The binder covers a patch on a DUF669 domain-containing protein where strand residues lie beside a loop and the edge of a helical region. This surface mixes acidic and polar side chains with hydrophobic ones and exposed backbone. All structures and binding effects described here are computed, and none has been measured.

Target: MTFLKLDHDNIFEGGLADGTYEVVVYLTKQDAAKSGTEFINLDLIVRNDVEQKGKNMHVFHKIWASKETGQFNAQAINTIGKALQLQNGKEYSSLEELMQDMTFKTCRVTVKNEESEYNGNTYQNLNVKKWDVSNLTGPLGHEFKKKDDSFATDGKPLDISDDDLPF

Starting nanobody: QVQLVESGGGMVQPGGSLRLSCAASGFDFGLFRMSWVRRAPGKGPEWVSSIGALGLTTLYADSVKGRFTISRDNAKNTLYLQMNSLKPEDTALYYCAKGVGPKKLSGADWGQGTQVTVSS

Backbone model:
Amino acid sequence: MTFLKLDHDNIFEGGLADGTYEVVVYLTKQDAAKSGTEFINLDLIVRNDVEQKGKNMHVFHKIWASKETGQFNAQAINTIGKALQLQNGKEYSSLEELMQDMTFKTCRVTVKNEESEYNGNTYQNLNVKKWDVSNLTGPLGHEFKKKDDSFATDGKPLDISDDDLPF
Amino acid sequence: QVQLVESGGGMVQPGGSLRLSCAASGFDFGLFRMSWVRRAPGKGPEWVSSIGALGLTTLYADSVKGRFTISRDNAKNTLYLQMNSLKPEDTALYYCAKGVGPKKLSGADWGQGTQVTVSS
Repeated sequence: MTFLKLDHDNIFEGGLADGTYEVVVYLTKQDAAKSGTEFINLDLIVRNDVEQKGKNMHVFHKIWASKETGQFNAQAINTIGKALQLQNGKEYSSLEELMQDMTFKTCRVTVKNEESEYNGNTYQNLNVKKWDVSNLTGPLGHEFKKKDDSFATDGKPLDISDDDLPF
Repeated sequence: QVQLVESGGGMVQPGGSLRLSCAASGFDFGLFRMSWVRRAPGKGPEWVSSIGALGLTTLYADSVKGRFTISRDNAKNTLYLQMNSLKPEDTALYYCAKGVGPKKLSGADWGQGTQVTVSS
């Protein structure tokens, strides 16, 4: 009697492949790691109104405050703002106003699956490596899904060690 | 140029309360951690409290935990310190500082300070 026959063809194969994708900013959130280091979390969705693989998949990107100085890097924010075609020279009275201006804007991101280590565990992370202006013009035709509503599907530990942060 | 202007100090009896304010200008206030630092008579500077740029993370020196509350209003470029249950040991010149933490008091931009005196 057979309890189980292993089938290597019936497995999970992970998420979005390395590559360049047309995305839309769906949600933005101000948050902090358990260590206390603050960040802005961007929830990017691979557009479903463009002929590409990975439609409706999420790409999360965090903009971290420096652990040493507590400063957010304006150049990192400006790089993303330019890719989203936010108005050059526009003044924002708060980060919340800037984050609202980012919402539903589009851009093109290059992503790479990379390994990281945290508390002795190895994690696979989908990291944004490059931000570019979208190749597309015209109104956004992406149809948002009800299941799009949560950062809880990020897959990364929220309590990342401060020693592993880019600042 | 960075300017930090503290206000709200004064004389108060033990057990009393004060609220300090710091008006900030000349930099992108919402991008920086902000701190309160105090200097008691005859002492060096002592870190009191810090708040992250987003206002989500607060840290306090052990001597003030539970009595002091740091906050910020990024729309008004203003930092606050609510001081309750004041003790004579809290008597000091209180400074608003850009980017200072518990172990990094040097090199920061500081205001001129506001005097807090707690005596009967």

Residues are numbered sequentially along each chain, without an antibody numbering scheme. In the starting binder's CDR1, L31 lies against target F72 and A74, F32 meets target Q71, and R33 hydrogen bonds to the backbone of target E68 and G70. In CDR2, the backbone of A53, L54, L56 and T57 hydrogen bonds to target E38. Each variant makes substitutions in the parent sequence, meaning the best binder design up to that point.

## Variant 1: G99D

What does G99D do in CDR3? The predicted effect is positive, and D99 enters the parent sequence. Glycine only grazes target T69, and aspartate makes no lasting target contact, so the contacts do not explain the gain.

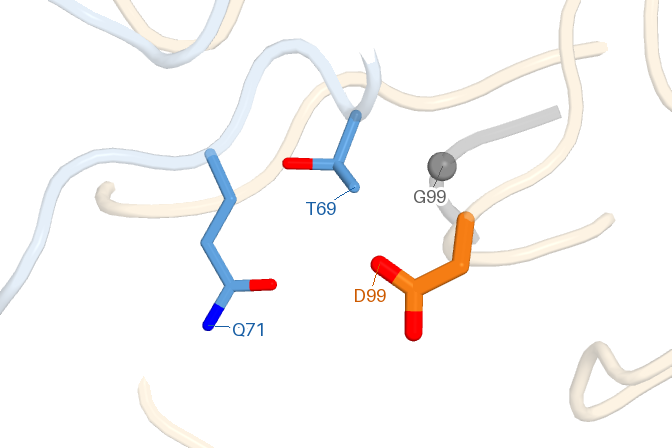
G99D beside target T69 and Q71, with the old side chain gray, the new one orange and target residues blue. Here and below, any dashes link polar atoms that lie close in one sampled model; the description keeps to bonds found in a majority of the models.

## Variant 2: G52K and L54H

How do G52K and L54H fare together in CDR2? This variant is expected to be a far weaker binder and is dropped. In the parent, G52 brushes target E38, while L54 rests against target Q30, E38 and F72. The variant has no reliable placement; crowding or lost hydrophobic packing could be responsible.

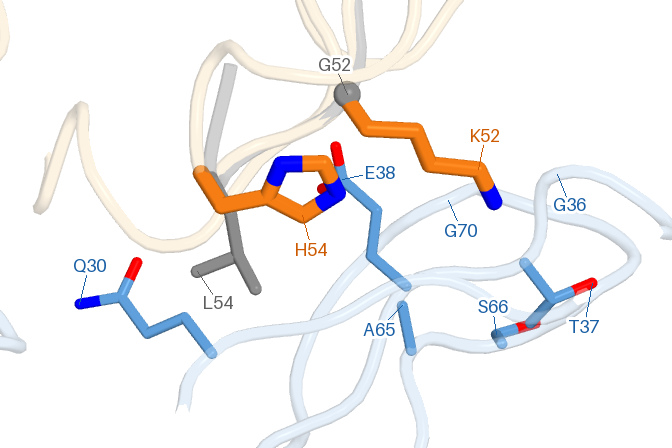
G52K and L54H overlaid on the parent's pose, near target Q30, G36 and E38.

## Variant 3: T57L

What follows from T57L in CDR2? The predicted effect is negative, so T57 stays. Leucine adds contact with target A32 and T37, and binder L54 reaches target L95, but threonine's hydrogen bond to the backbone of target G36 disappears. That bond appears to matter more than the extra packing.

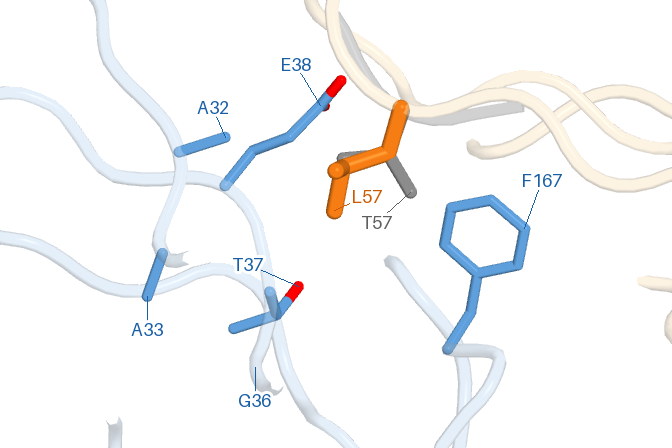
T57L with target A32, G36, T37 and E38.

## Variant 4: L54I

Does L54I, an exchange of isomers, matter? Yes: it is expected to give a weaker binder, and leucine is retained. Isoleucine still meets target Q30, E38 and F72. Binder G55 gains a backbone hydrogen bond to target E38, while binder L31 loses target A74, suggesting that branching nearer the backbone disturbs the wider fit.

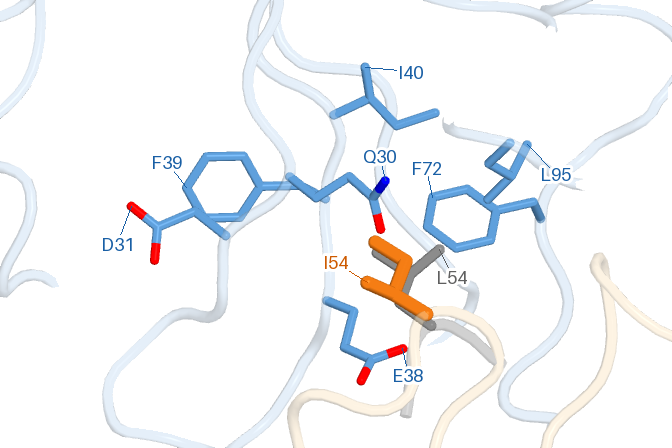
L54I among target Q30, E38, F72 and L95.

## Variant 5: G52N

What happens with G52N alone? Its predicted effect is strongly negative, and the parent is unchanged. No dependable bound arrangement emerges. Glycine makes only glancing contact with target E38, so its value may lie in leaving room or permitting the CDR2 backbone's shape.

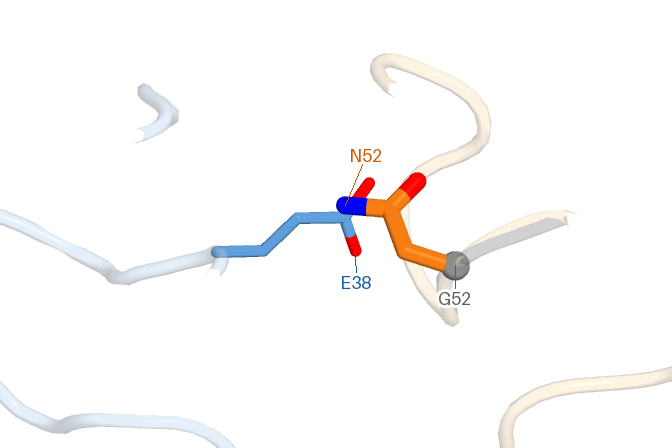
G52N overlaid on the parent's pose beside target E38.

## Variant 6: L54R

How does the interface respond to L54R? A much weaker binder is expected, so L54 remains. The variant cannot be placed with confidence. A long, charged side chain probably substitutes poorly for leucine against target F72, even with the acidic target E38 nearby.

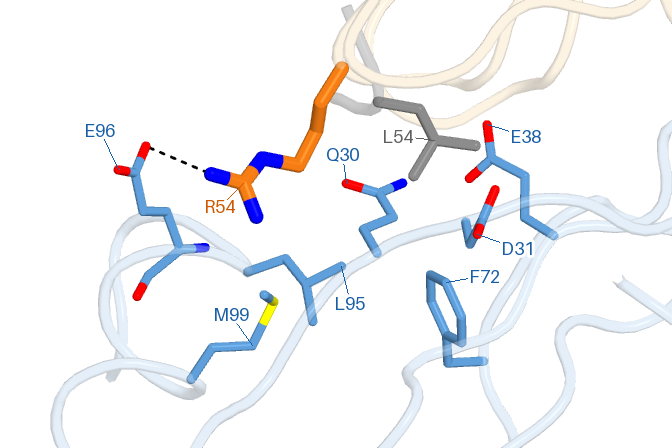
L54R near target Q30, E38, F72 and E96.

## Variant 7: F32Y

What comes of adding a hydroxyl in CDR1 through F32Y? The predicted effect is about neutral, and the parent keeps F32. Tyrosine preserves the packing against target Q71 and adds a hydrogen bond to it. That bond may merely replace one with water.

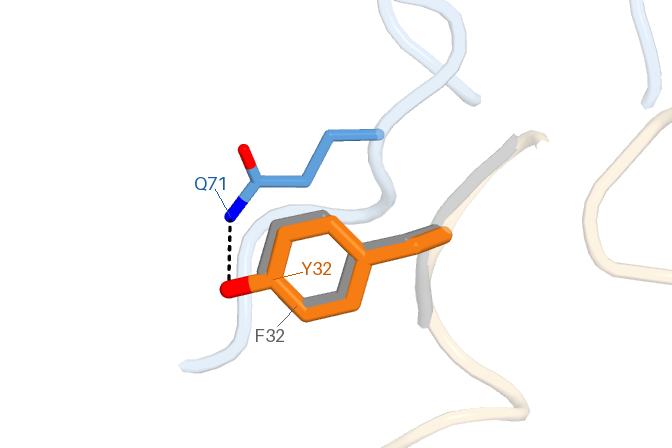
F32Y beside target Q71.

## Variant 8: F32N

And what of F32N at the same position? It is expected to make a stronger binder and is carried forward. Asparagine still touches target Q71, while binder G55 gains a backbone hydrogen bond to target E38 and binder D99 settles against target T69. A small polar residue may let the loops seat better than either aromatic ring does.

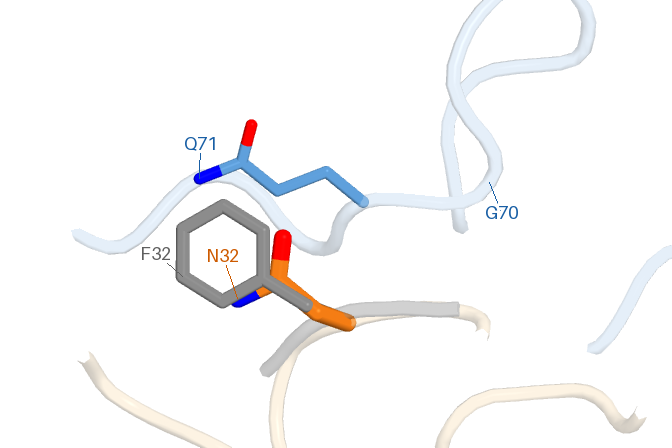
F32N with target G70 and Q71.

## Variant 9: L56I

Where does L56I in CDR2 lead? Predicted binding is essentially unchanged, and L56 stays. Isoleucine keeps the contacts with target Q30, D31 and E38 and adds target A32. Binder L54 also reaches target F39, but binder G55 loses its bond to target E38, so gains and losses may cancel.

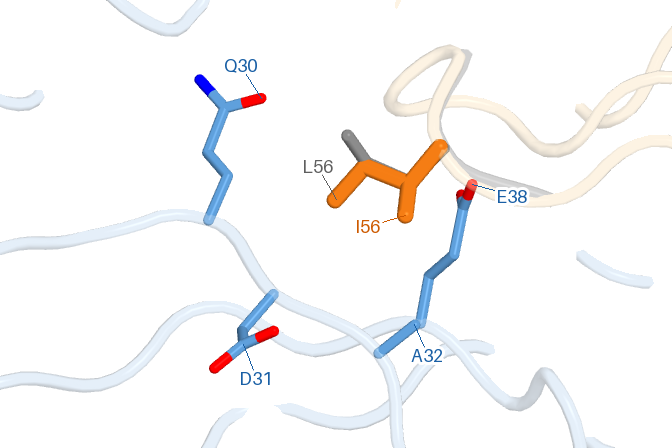
L56I against target Q30, D31, A32 and E38.

## Variant 10: D28T and L105T

What do D28T in CDR1 and L105T in CDR3 do together? Their predicted effect is positive, and both join the parent sequence. Neither position holds a steady target contact before or after. The contacts therefore offer no explanation, and neither substitution can be credited alone.

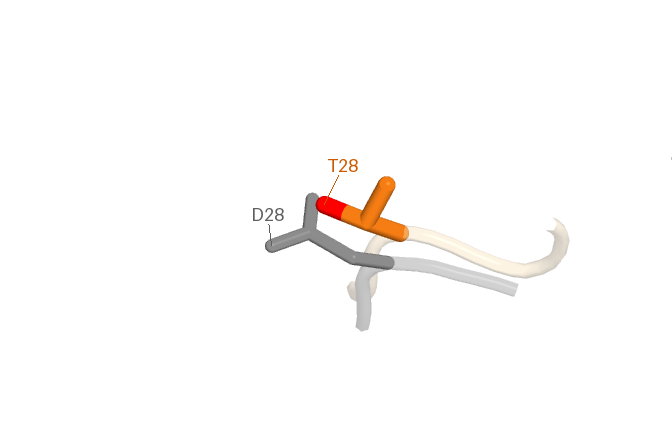
D28T, with no target residue close enough to be drawn.

## Variant 11: L31F and L54F

How does the aromatic pair L31F and L54F perform? The variant is expected to be a far weaker binder and is set aside. Both parent leucines touch target F72, with L31 also meeting target A74 and I77. The variant lacks a credible placement, perhaps because the rings overfill this region.

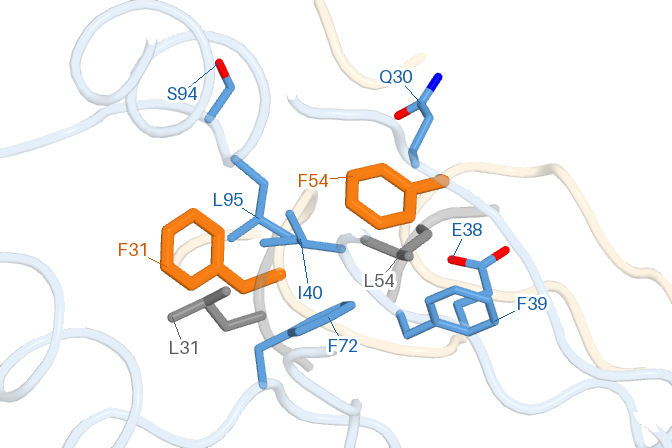
L31F and L54F near target Q30, E38, F72 and L95.

## Variant 12: G52R and T57V

What results from combining G52R with T57V? The predicted effect is severely negative, and neither is kept. With no trustworthy bound structure, the cause is uncertain. Arginine may crowd the space near target E38, while valine lacks the threonine hydroxyl that can bond to the backbone of target G36.

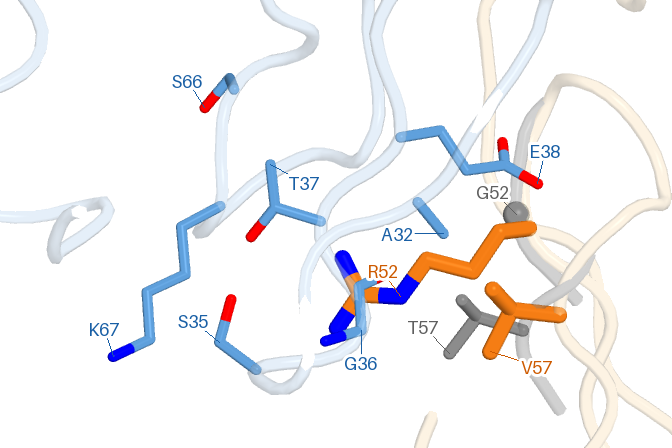
G52R and T57V near target G36, T37, E38 and K67.

## Variant 13: G101P

What does G101P mean for CDR3? A weaker binder is expected, so glycine remains. G101 has no persistent target contact, and proline only skims target E68. These contacts explain little, though proline may restrict the loop unfavorably.

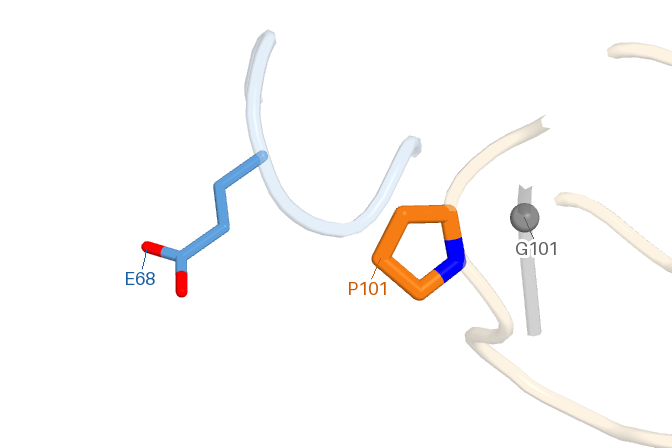
G101P beside target E68.

## Variant 14: L54K

How does L54K compare with the parent? Its predicted effect is strongly negative, and it is discarded. Leucine's packing against target Q30, E38 and F72 gives way to an uncertain placement. As with arginine, a positive charge seems ill suited to this partly hydrophobic site.

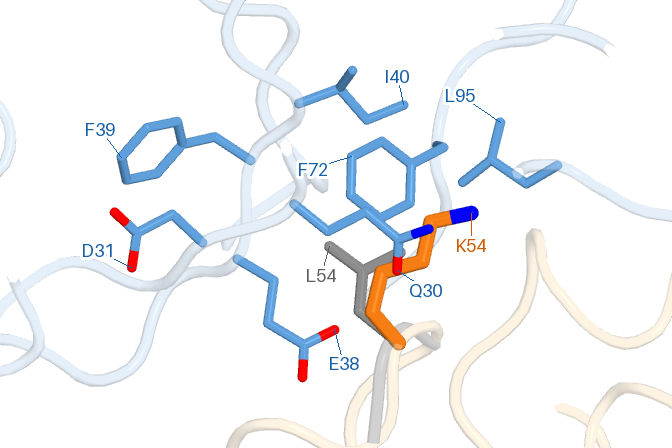
L54K overlaid on the parent's pose among target Q30, E38, F72 and L95.

## Variant 15: R33S and L54V

What happens when R33S and L54V shorten side chains in CDR1 and CDR2? The result is expected to be a much weaker binder, and the parent stands. Serine keeps a hydrogen bond to the backbone of target T69 and touches target F167, but the bonds to target E68 and G70 are lost. Valine retains leucine's partners, yet the binder shifts and its L56 stops packing against target E38. Either substitution could contribute.

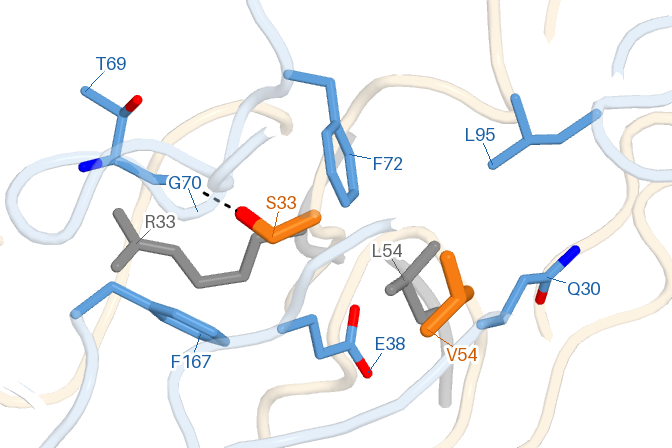
R33S and L54V with target E38, T69, G70, F72 and F167.

## Variant 16: G55F and T57H

How does CDR2 take G55F with T57H? The predicted effect is negative and large, so neither is adopted. In the parent, both positions bond through their backbone to target E38, and T57 also bonds to target G36. The variant has no convincing placement, possibly because bulky rings distort this loop.

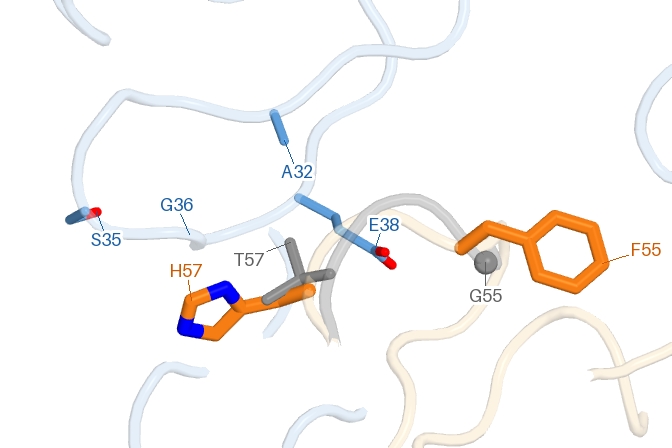
G55F and T57H overlaid on the parent's pose near target A32, S35, G36 and E38.

## Variant 17: L31V and T57R

What is the effect of L31V with T57R? A far weaker binder is expected, leaving the parent as it is. No reliable arrangement is found. Valine may fall short of target F72, A74 and I77, and arginine may not fit beside target G36, but their effects cannot be separated.

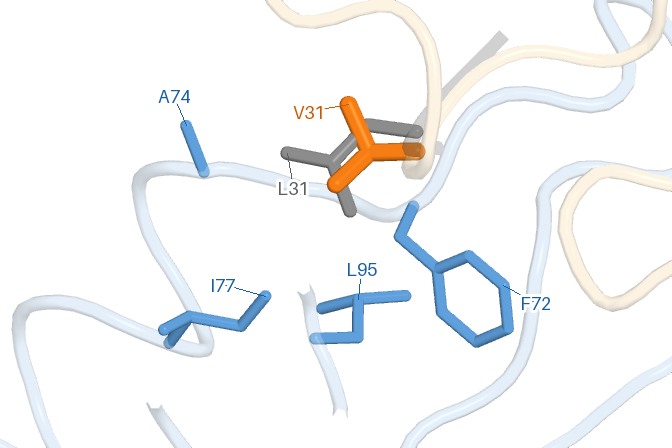
L31V near target F72, A74, I77 and L95.

## Variant 18: L31F

What does L31F do by itself? The predicted effect is negative, and L31 is retained. Phenylalanine keeps the backbone hydrogen bond to target F72 and the packing against target F72, A74 and I77, so the contacts leave the decline unexplained. The loss is smaller than when L54F accompanies it, suggesting that L54F adds harm in that pair.

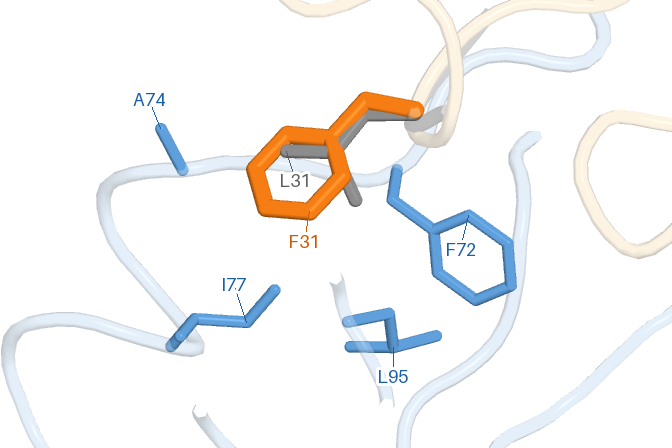
L31F against target F72, A74, I77 and L95.

## The resulting design

The best design overall is variant 10, carrying D28T, F32N, G99D and L105T. It is expected to be a far stronger binder than the starting nanobody, although confidence in its modelled interface is moderate.

Final sequence: QVQLVESGGGMVQPGGSLRLSCAASGFTFGLNRMSWVRRAPGKGPEWVSSIGALGLTTLYADSVKGRFTISRDNAKNTLYLQMNSLKPEDTALYYCAKDVGPKKTSGADWGQGTQVTVSS

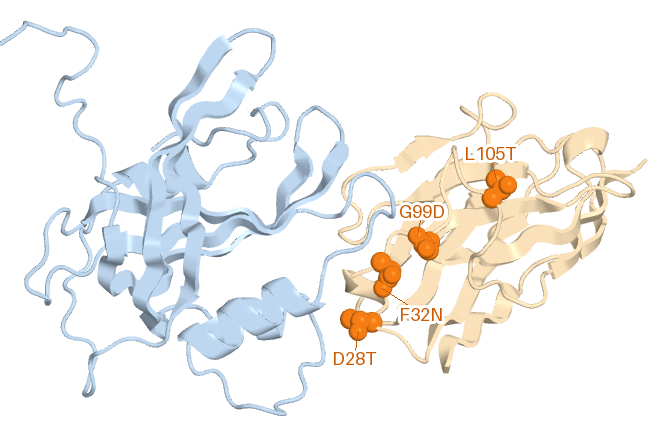
The whole final complex, with the target pale blue, the binder pale orange and the side chains that differ from the start as orange spheres.

## What this target wants

The predictions favor an interface carried by CDR1 and CDR2. In CDR1, they favor leucine at 31 against target F72, A74 and I77, and a small polar asparagine at 32 beside target Q71. Binder R33 bonds to the backbone of target E68 to G70, though its contribution is never tested alone.

In CDR2, the backbone of binder residues 53 to 57 holds target E38. The favored residues are glycine at 52, leucine at 54 against target F72, and threonine at 57 for its bond to target G36. Position 56 accepts leucine or isoleucine, and keeping G55 seems prudent, although it is only changed in a pair.

The predictions argue against larger residues at binder position 52, positive charge or even isoleucine at 54, loss of the hydroxyl at 57, phenylalanine at 31 and proline at 101. They also favor D99 and the T28 and T105 pair despite little or no target contact, so positions outside the main interface deserve attention too.